The starting design was a 112-residue nanobody lying against the β-strands of its target, a RelE/StbE-family mRNA interferase toxin from a type II toxin-antitoxin system of candidate phyla bacteria. All structures and outcomes here were computed, not measured in an assay. Numbering runs sequentially along each chain and follows no antibody scheme.

Target: MNKDQQKVDYSKTFDKQLRKSPLKIKIAFRRRLELFLQNSFHPILNNHPLSGKLAGYRSINITGDWRAIYSKANNTKGDTLIVFEMIGTHSQLYKN

Starting nanobody: EVQLVESGGGLVQAGGSLRLSCVASGITISSDRMAWYRQPPGNERDWVATIRDDKTYPADSVKGRFTVSRDNAKNTLYLQMNSLEPEDTATYYCWDIRHGIWGQGTLVTVSS

Computed backbone of the complex, before any changes:
């Protein structure tokens, strides 16, 4: 769909995690983001809600066991806010 | 144990202003992503604005009229609403995304 009222932003934590990630992951994230913006429920993304400590967030697959965690808010007027909160491997995101 | 309590709702004339409060207990709002939603009569809850740390994100539909802020010392989230119109009539809720909890809501009625 179009993006005329869609905002995408990144948390400070996400930016730090992405900067520390391998070049392969930086490239893969950009490709998955492009796909996400065209169709956030494309099957390769495995876009799903999270539970427990991460209730209220959603996950998309980047590559291998790497995931990006994001939050979404939207309203009936077509406004949408997407914030990418974390990126990492499964163990990195769910430790503790 | 975690609780959000909204207050400050009431009856106001169109063009008027109102400030809502959301007092949090059991969590510290300075580290959480918080939001305001509203539920017009007979409708679903609808996103209004989000705040996290030093950034605020009003929905475009309320931008310029509504401002989100917080007072960390009081563990309280605020929604300043200006230039109110009858379509802003709703029960307003604060929401804590990290814990997945809602407050009980505060009713705002805007008369023409």
């Amino acid at each position: 769909m179009n993006k005329d009222q869609q905002k995408v932003d990144y948390s400070k934590t996400f930016d730090k995690q992405l900067r520390k990630s391998p070049l392969k992951i930086k490239i893969a994230f950009r490709r998955r983001l492009e796909l996400f913006l065209q169709n956030s429920f494309h099957p390769i993304l495995n876009n799903h809600p999270l539970s427990g400590k991460l209730a209220g967030y959603r996950s998309i697959n980047i590559t291998g066991d790497w995931r990006a965690i994001y939050s979404k808010a939207n309203n009936t007027k077509g406004d949408t806010l997407i914030v990418f909160e974390m990126i990492g491997t499964h163990s990195q995101l769910y430790k503790n | 144990e975690v609780q959000l309590v909204e207050s400050g709702g009431g009856l106001v004339q169109a063009g008027g202003s109102l400030r809502l409060s959301c007092v949090a207990s059991g969590i510290t709002i300075s580290s959480d992503r918080m939001a305001w939603y509203r539920q017009p009569p007979g409708n679903e809850r609808d996103w209004v604005a989000t705040i996290r740390d030093d950034k605020t994100y009003p929905a475009d539909s309320v931008k310029g009229r509504f401002t989100v802020s917080r007072d960390n010392a009081k563990n309280t989230l605020y929604l300043q609403m200006n230039s109110l119109e009858p379509e802003d009539t709703a029960t307003y809720y604060c929401w804590d995304i990290r814990h997945g909890i809602w407050g009980q809501g505060t009713l705002v009625t805007v008369s023409s």

The binder's framework did much of the touching: D46 hydrogen-bonded to target T76, and W47 lay against target A73, N74, D79 and L81. In CDR2, binder Y57 rested on target D9 and L81 and hydrogen-bonded to D9, while binder D54 and K55 formed salt bridges with target K12 and D9, respectively. R33 in CDR1 paired with target E85, and I97 in CDR3 met target G56, Y57 and S71. Both chains had a Y57, and substitutions always refer to the binder. Each round was compared with the working design, the best one up to that point.

Round 1 tried R33I/D54E/Y57S, which was predicted to be very harmful. The variant had no reliable pose and was dropped. It had removed the charge paired with target E85, lengthened the acid facing target K12 and taken away the ring covering target D9 and L81, and any of these could have mattered.

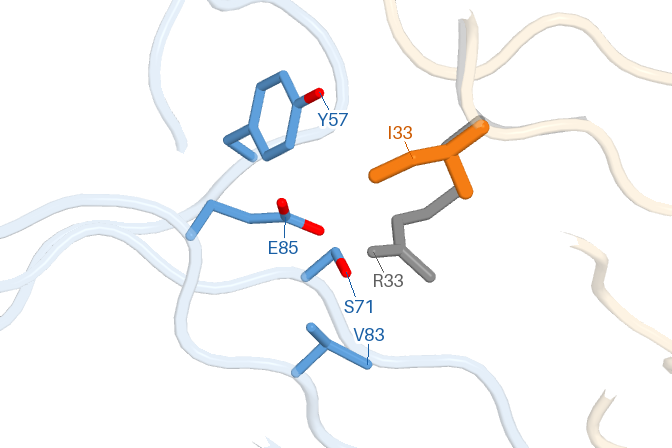
R33I laid onto the earlier pose near target S71, V83 and E85, with the old side chain gray, the new one orange and target residues blue. The close-ups each come from a single predicted structure, whose polar contacts are dashed; the description keeps to bonds found in a majority of the models.

In round 2, R33F/R98H gave a better predicted binder and became the working design. F33 gave up the salt bridge to target E85 and settled against target S71, while H98, like the arginine before it, only grazed the target. Binder Y57 gained contact with target K7, and binder D60 lost its salt bridge to that lysine. The ion pair at position 33 thus appeared dispensable.

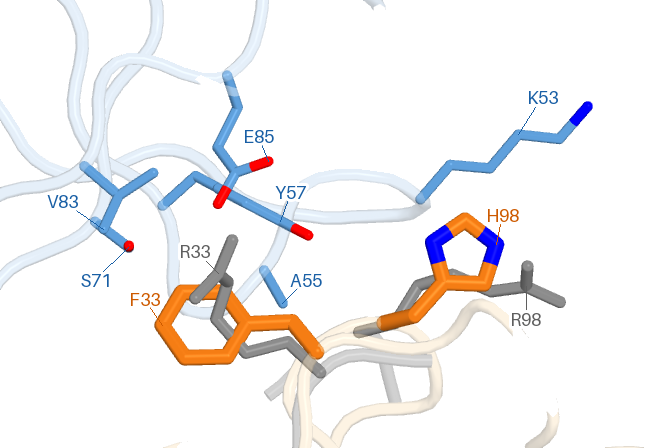
R33F and R98H beside target Y57, S71, V83 and E85.

D53E/Y57V, in round 3, made a much poorer predicted binder, with no dependable placement. Binder D53 had only brushed target S11 and K12, whereas the tyrosine had spanned target K7, D9 and L81. Valine lacks both that reach and a hydroxyl, making it the likelier cause.

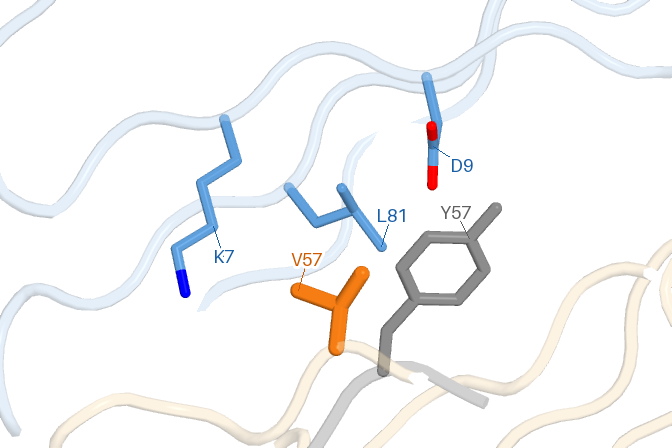
Y57V with target K7, D9 and L81.

Round 4 paired D53W/Y57E and was predicted to be strongly harmful. No trustworthy pose emerged. Glutamate would put a negative charge beside target D9, where the tyrosine had made a hydrogen bond, although the bulky tryptophan near target K12 may also have interfered.

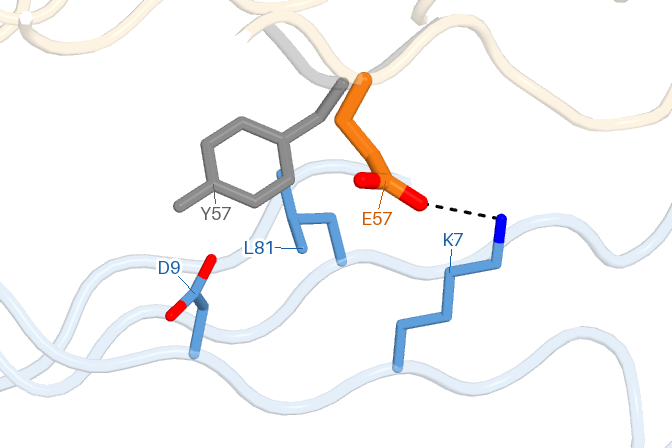
Y57E near target K7, D9 and L81.

R52L/G100K was predicted to be helpful in round 5, and both substitutions were carried forward. Binder R52 had formed a salt bridge with target E85, and the leucine instead lay against target S11 and V83. Position 100 went from having no steady contact to touching target A55 and hydrogen-bonding to the backbone of target K53. Binder H98 also gained a hydrogen bond to target E85. Nonpolar contact with the valine and a new hold on the loop were both plausible contributors.

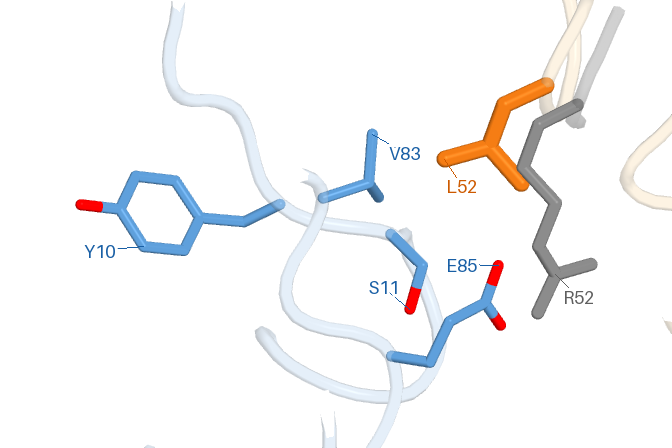
R52L among target Y10, S11, V83 and E85.

Round 6 brought F33I/P58L/I97D, a better predicted binder that took over as the working design. I33 kept the contacts with target V83 and E85 that the phenylalanine had by then, but not the one with S71. Position 58 had no steady contact before or after. D97 traded contact with target Y57 for a place near the like charge of target E85, which would ordinarily be unfavorable and did not explain the gain. Elsewhere, binder W47 added a backbone-to-backbone hydrogen bond with target N74, and binder K100 reached target G56, so the benefit may have come from a small resettling.

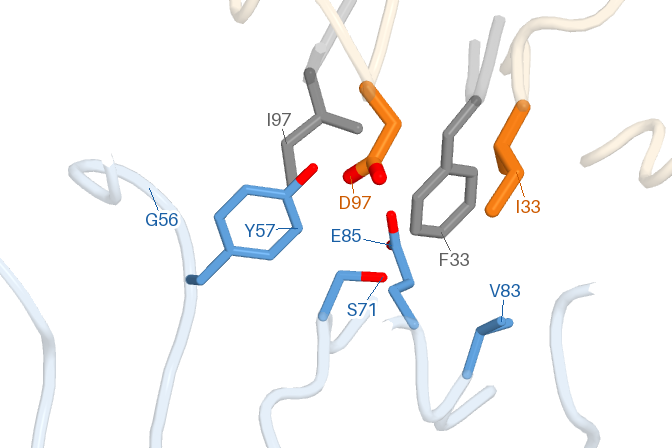
F33I and I97D with target G56, Y57, S71, V83 and E85.

Round 7 restored earlier residues with L52R/D97I/K100G, and the result was a far poorer predicted binder. R52 recovered its salt bridge with target E85, and I97 its contacts with target G56, Y57 and S71. G100, however, lost the lysine's hydrogen bond to the backbone of target G56 and its contact with G56 and Y57. The recovered interactions apparently could not make up for what was removed.

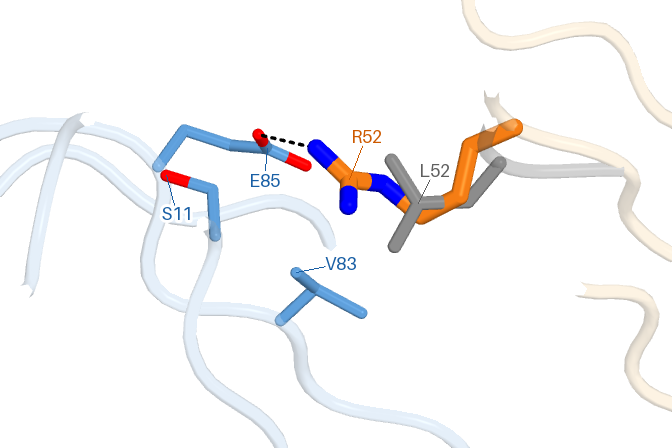
L52R near target S11, V83 and E85, with the old binder laid onto the new pose.

I33R/D97S followed in round 8 and was predicted to do great harm. R33 formed a salt bridge with target E85 but gave up the isoleucine's contact with V83, and S97 found no steady partner. The extra target N74 backbone bond disappeared, as did binder Y57's contact with target K7. Better charge matching around E85 was not enough, perhaps because close fit mattered more.

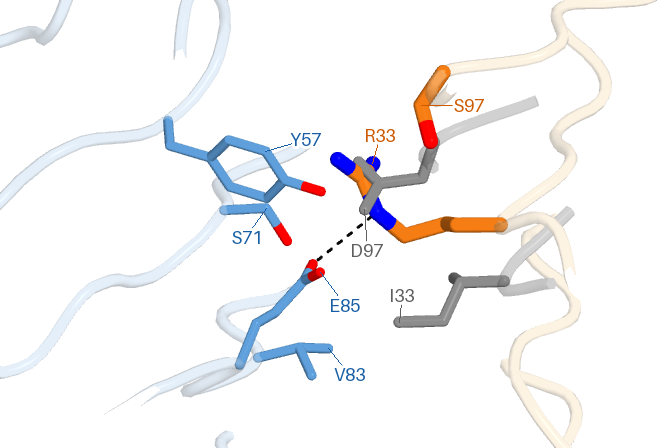
I33R and D97S facing target Y57, S71, V83 and E85.

For round 9, D53E/D97N was predicted to be harmless but no improvement, so the working design stayed. The longer E53 added a salt bridge with target K12, and N97 replaced the like-charge encounter with hydrogen bonds to target S71 and E85. Both looked favorable, and the contacts did not explain the absence of a gain.

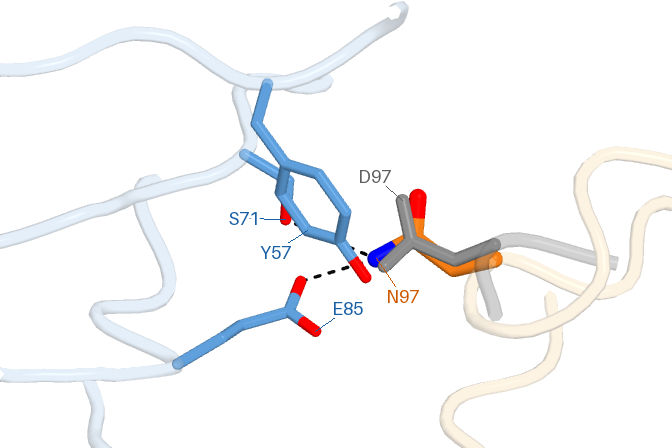
D97N beside target Y57, S71 and E85.

Round 10, Y57D/A59W, yielded a much poorer predicted binder that could not be placed with confidence. Aspartate would bring a short, negative side chain toward target D9 and leave L81 less covered. Tryptophan may also have crowded target N75 and D79, which the alanine had only skimmed.

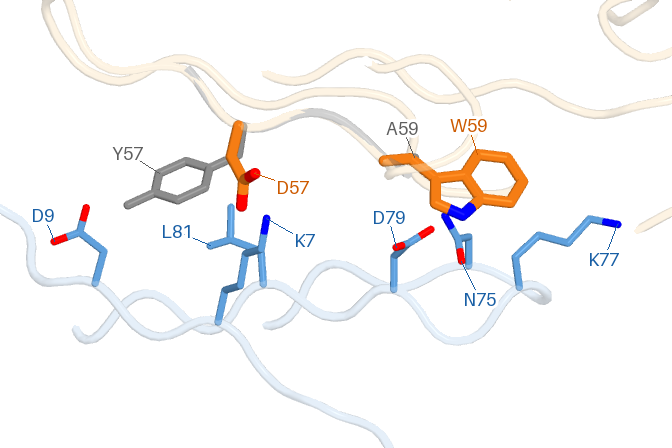
Y57D and A59W laid onto the earlier pose near target K7, D9, N75, D79 and L81.

In round 11, I33V/K55Y/K100G was predicted to be severely harmful, leaving the pose uncertain. It shortened the side chain on target V83, removed the salt bridge with target D9 and stripped the lysine from target G56 and Y57. The cost could not be assigned to any one of these.

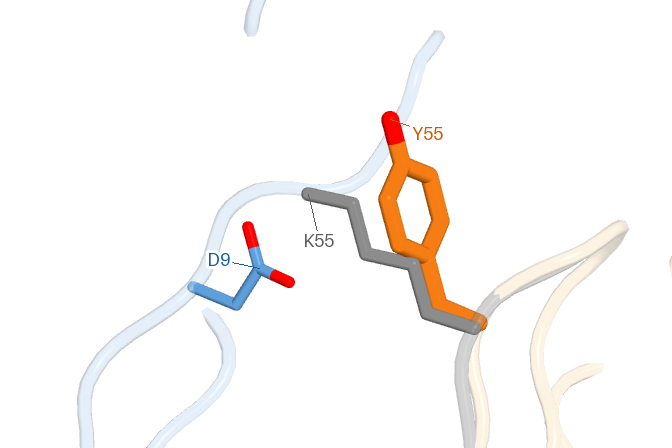
K55Y laid onto the earlier pose beside target D9.

D53E/D97S made a poorer predicted binder in round 12. E53 again paired with target K12, but S97 only grazed target Y57, S71 and E85. This variant differed from that of round 9 at position 97 alone, so in this setting asparagine was favored over serine, probably because it could reach far enough to hydrogen-bond.

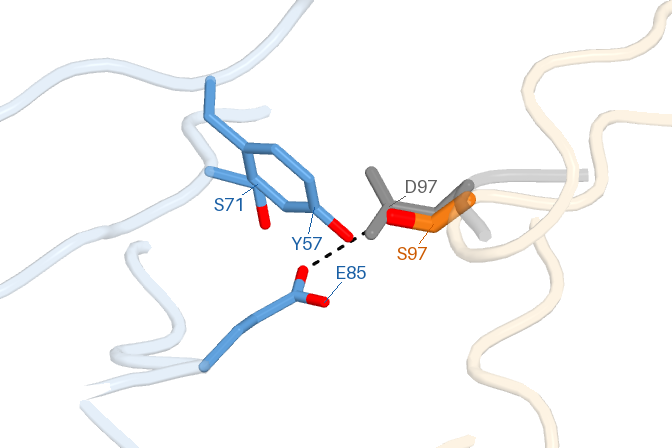
D97S with target Y57, S71 and E85.

Round 13 combined D53Y/Y57L/A59G, with a large predicted harm and no credible pose. Leucine kept a nonpolar side chain for target L81 but could not hydrogen-bond to target D9. The new ring near target K12 and the more flexible glycine may have added to the damage.

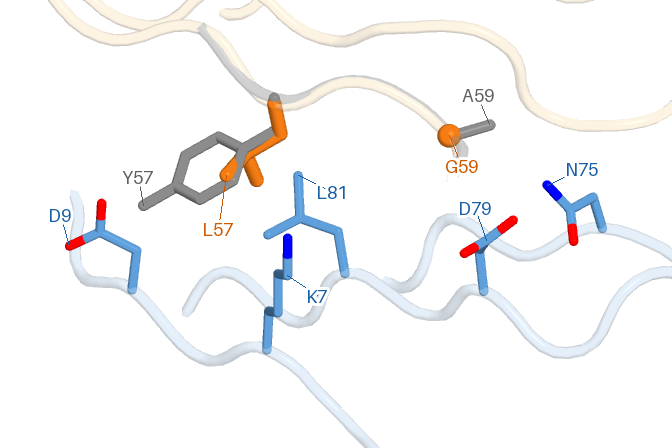
Y57L and A59G laid onto the earlier pose near target K7, D9, N75, D79 and L81.

With T50R/Y57H, round 14 produced a far poorer predicted binder whose placement was unresolved. Histidine offered a ring and hydrogen bonding, but with a shorter reach than tyrosine. Meanwhile, a long, charged arginine replaced the small threonine against target L81, so both changes probably disturbed the same patch.

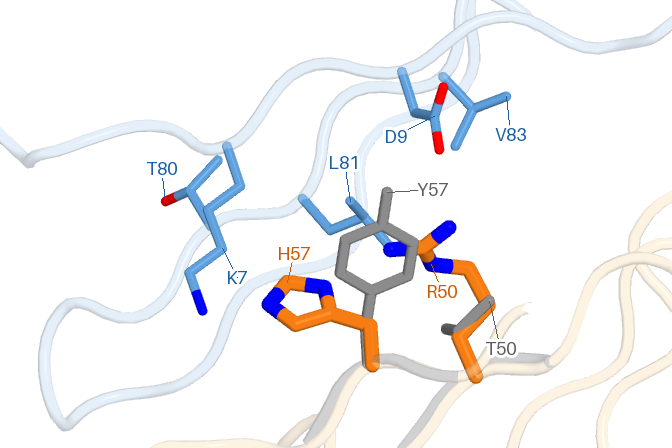
Y57H and T50R laid onto the earlier pose near target K7, D9, L81 and V83.

L52R/D53G, in round 15, was predicted to be very harmful and gave no firm pose. Binder L52 had lain against target D9 and V83, and binder D53 against target K12. As in round 7, the return of arginine accompanied a large loss, though glycine could also have loosened CDR2.

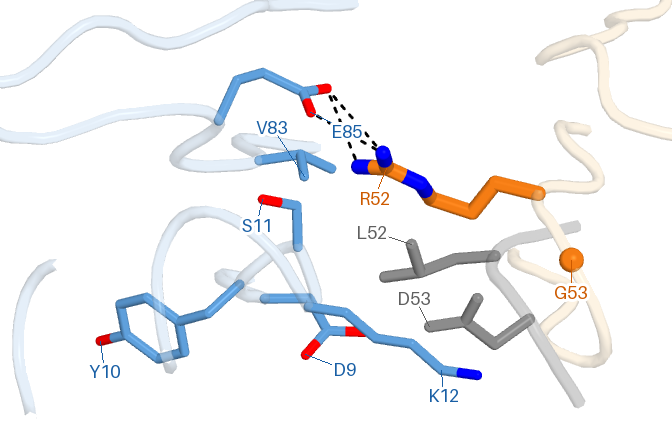
L52R and D53G with target D9, S11, K12, V83 and E85.

Round 16 tested D53Q/Y57N, a much poorer predicted binder that lacked a convincing pose. Glutamine removed the negative charge next to target K12. Asparagine can hydrogen-bond, but it was probably too small to stand in for a ring spread across target K7, D9 and L81.

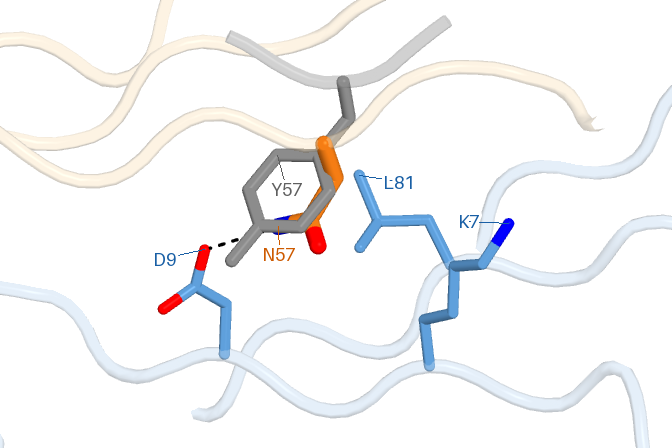
Y57N facing target K7, D9 and L81.

For I33L/K100N in round 17, the predicted harm was large, and the binder had no assured position. Leucine moved the branch point of the side chain against target V83 and E85, while asparagine may have been too short to hold the backbone of target G56.

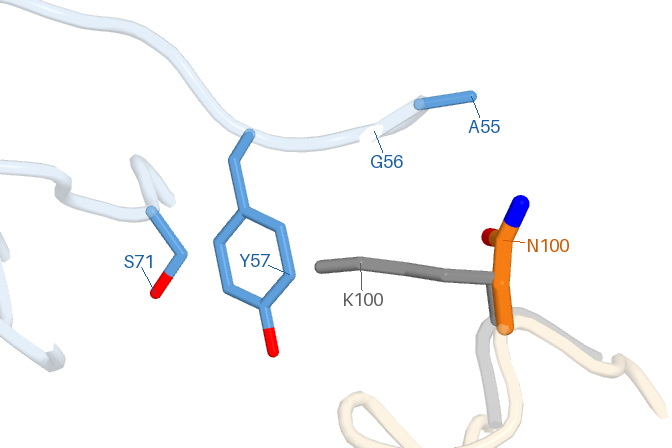
K100N laid onto the earlier pose near target A55, G56, Y57 and S71.

Round 18 joined I33L/Y57L and gave a far poorer predicted binder, again without a reliable pose. Both positions stayed hydrophobic, yet their shapes changed and the hydroxyl that bonded to target D9 was gone. Nonpolar character alone seemed insufficient.

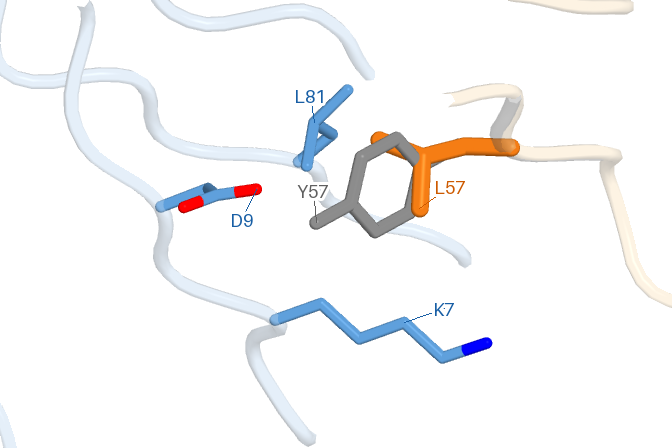
Y57L laid onto the earlier pose beside target K7, D9 and L81.

The best design overall was the one from round 6, carrying R33I/R52L/P58L/I97D/R98H/G100K relative to the start. It was a far better predicted binder than the starting nanobody, with a confidently modelled interface.

Final nanobody: EVQLVESGGGLVQAGGSLRLSCVASGITISSDIMAWYRQPPGNERDWVATILDDKTYLADSVKGRFTVSRDNAKNTLYLQMNSLEPEDTATYYCWDDHHKIWGQGTLVTVSS

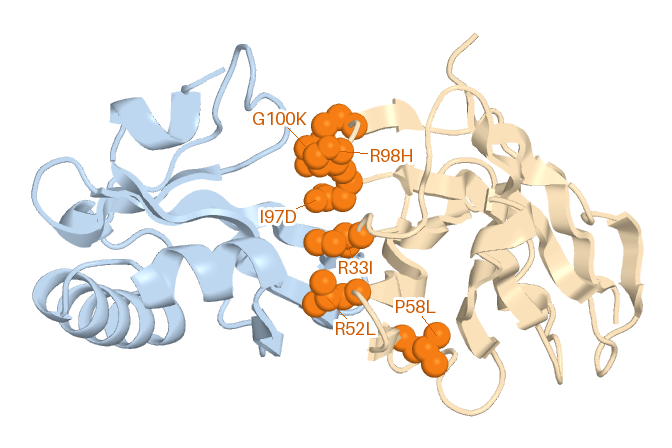
The whole final complex, with the target pale blue, the binder pale orange and the side chains that differ from the start as orange spheres.

Against this target, the predictions favored keeping binder Y57, with its ring across target K7, D9 and L81 and its hydrogen bond to D9. Every variant that replaced it lost a reliable pose, though each carried other substitutions too. Binder T50 against target L81 and binder K55 paired with target D9 completed that patch. Framework D46 and W47 held the target stretch from A73 to T76 but were never varied.

The predictions also favored nonpolar side chains over target V83, specifically binder I33 and L52, and a long lysine at binder position 100 reaching the loop around target G56. At binder position 97, aspartate or asparagine served, while serine did less well. At position 53, aspartate or glutamate could sit beside target K12. The changes to avoid, with the caution that none was tested alone, were replacing binder Y57, shortening K100, swapping I33 for valine or leucine, and giving up the nonpolar residues at 33 or 52 for an arginine to pair with target E85.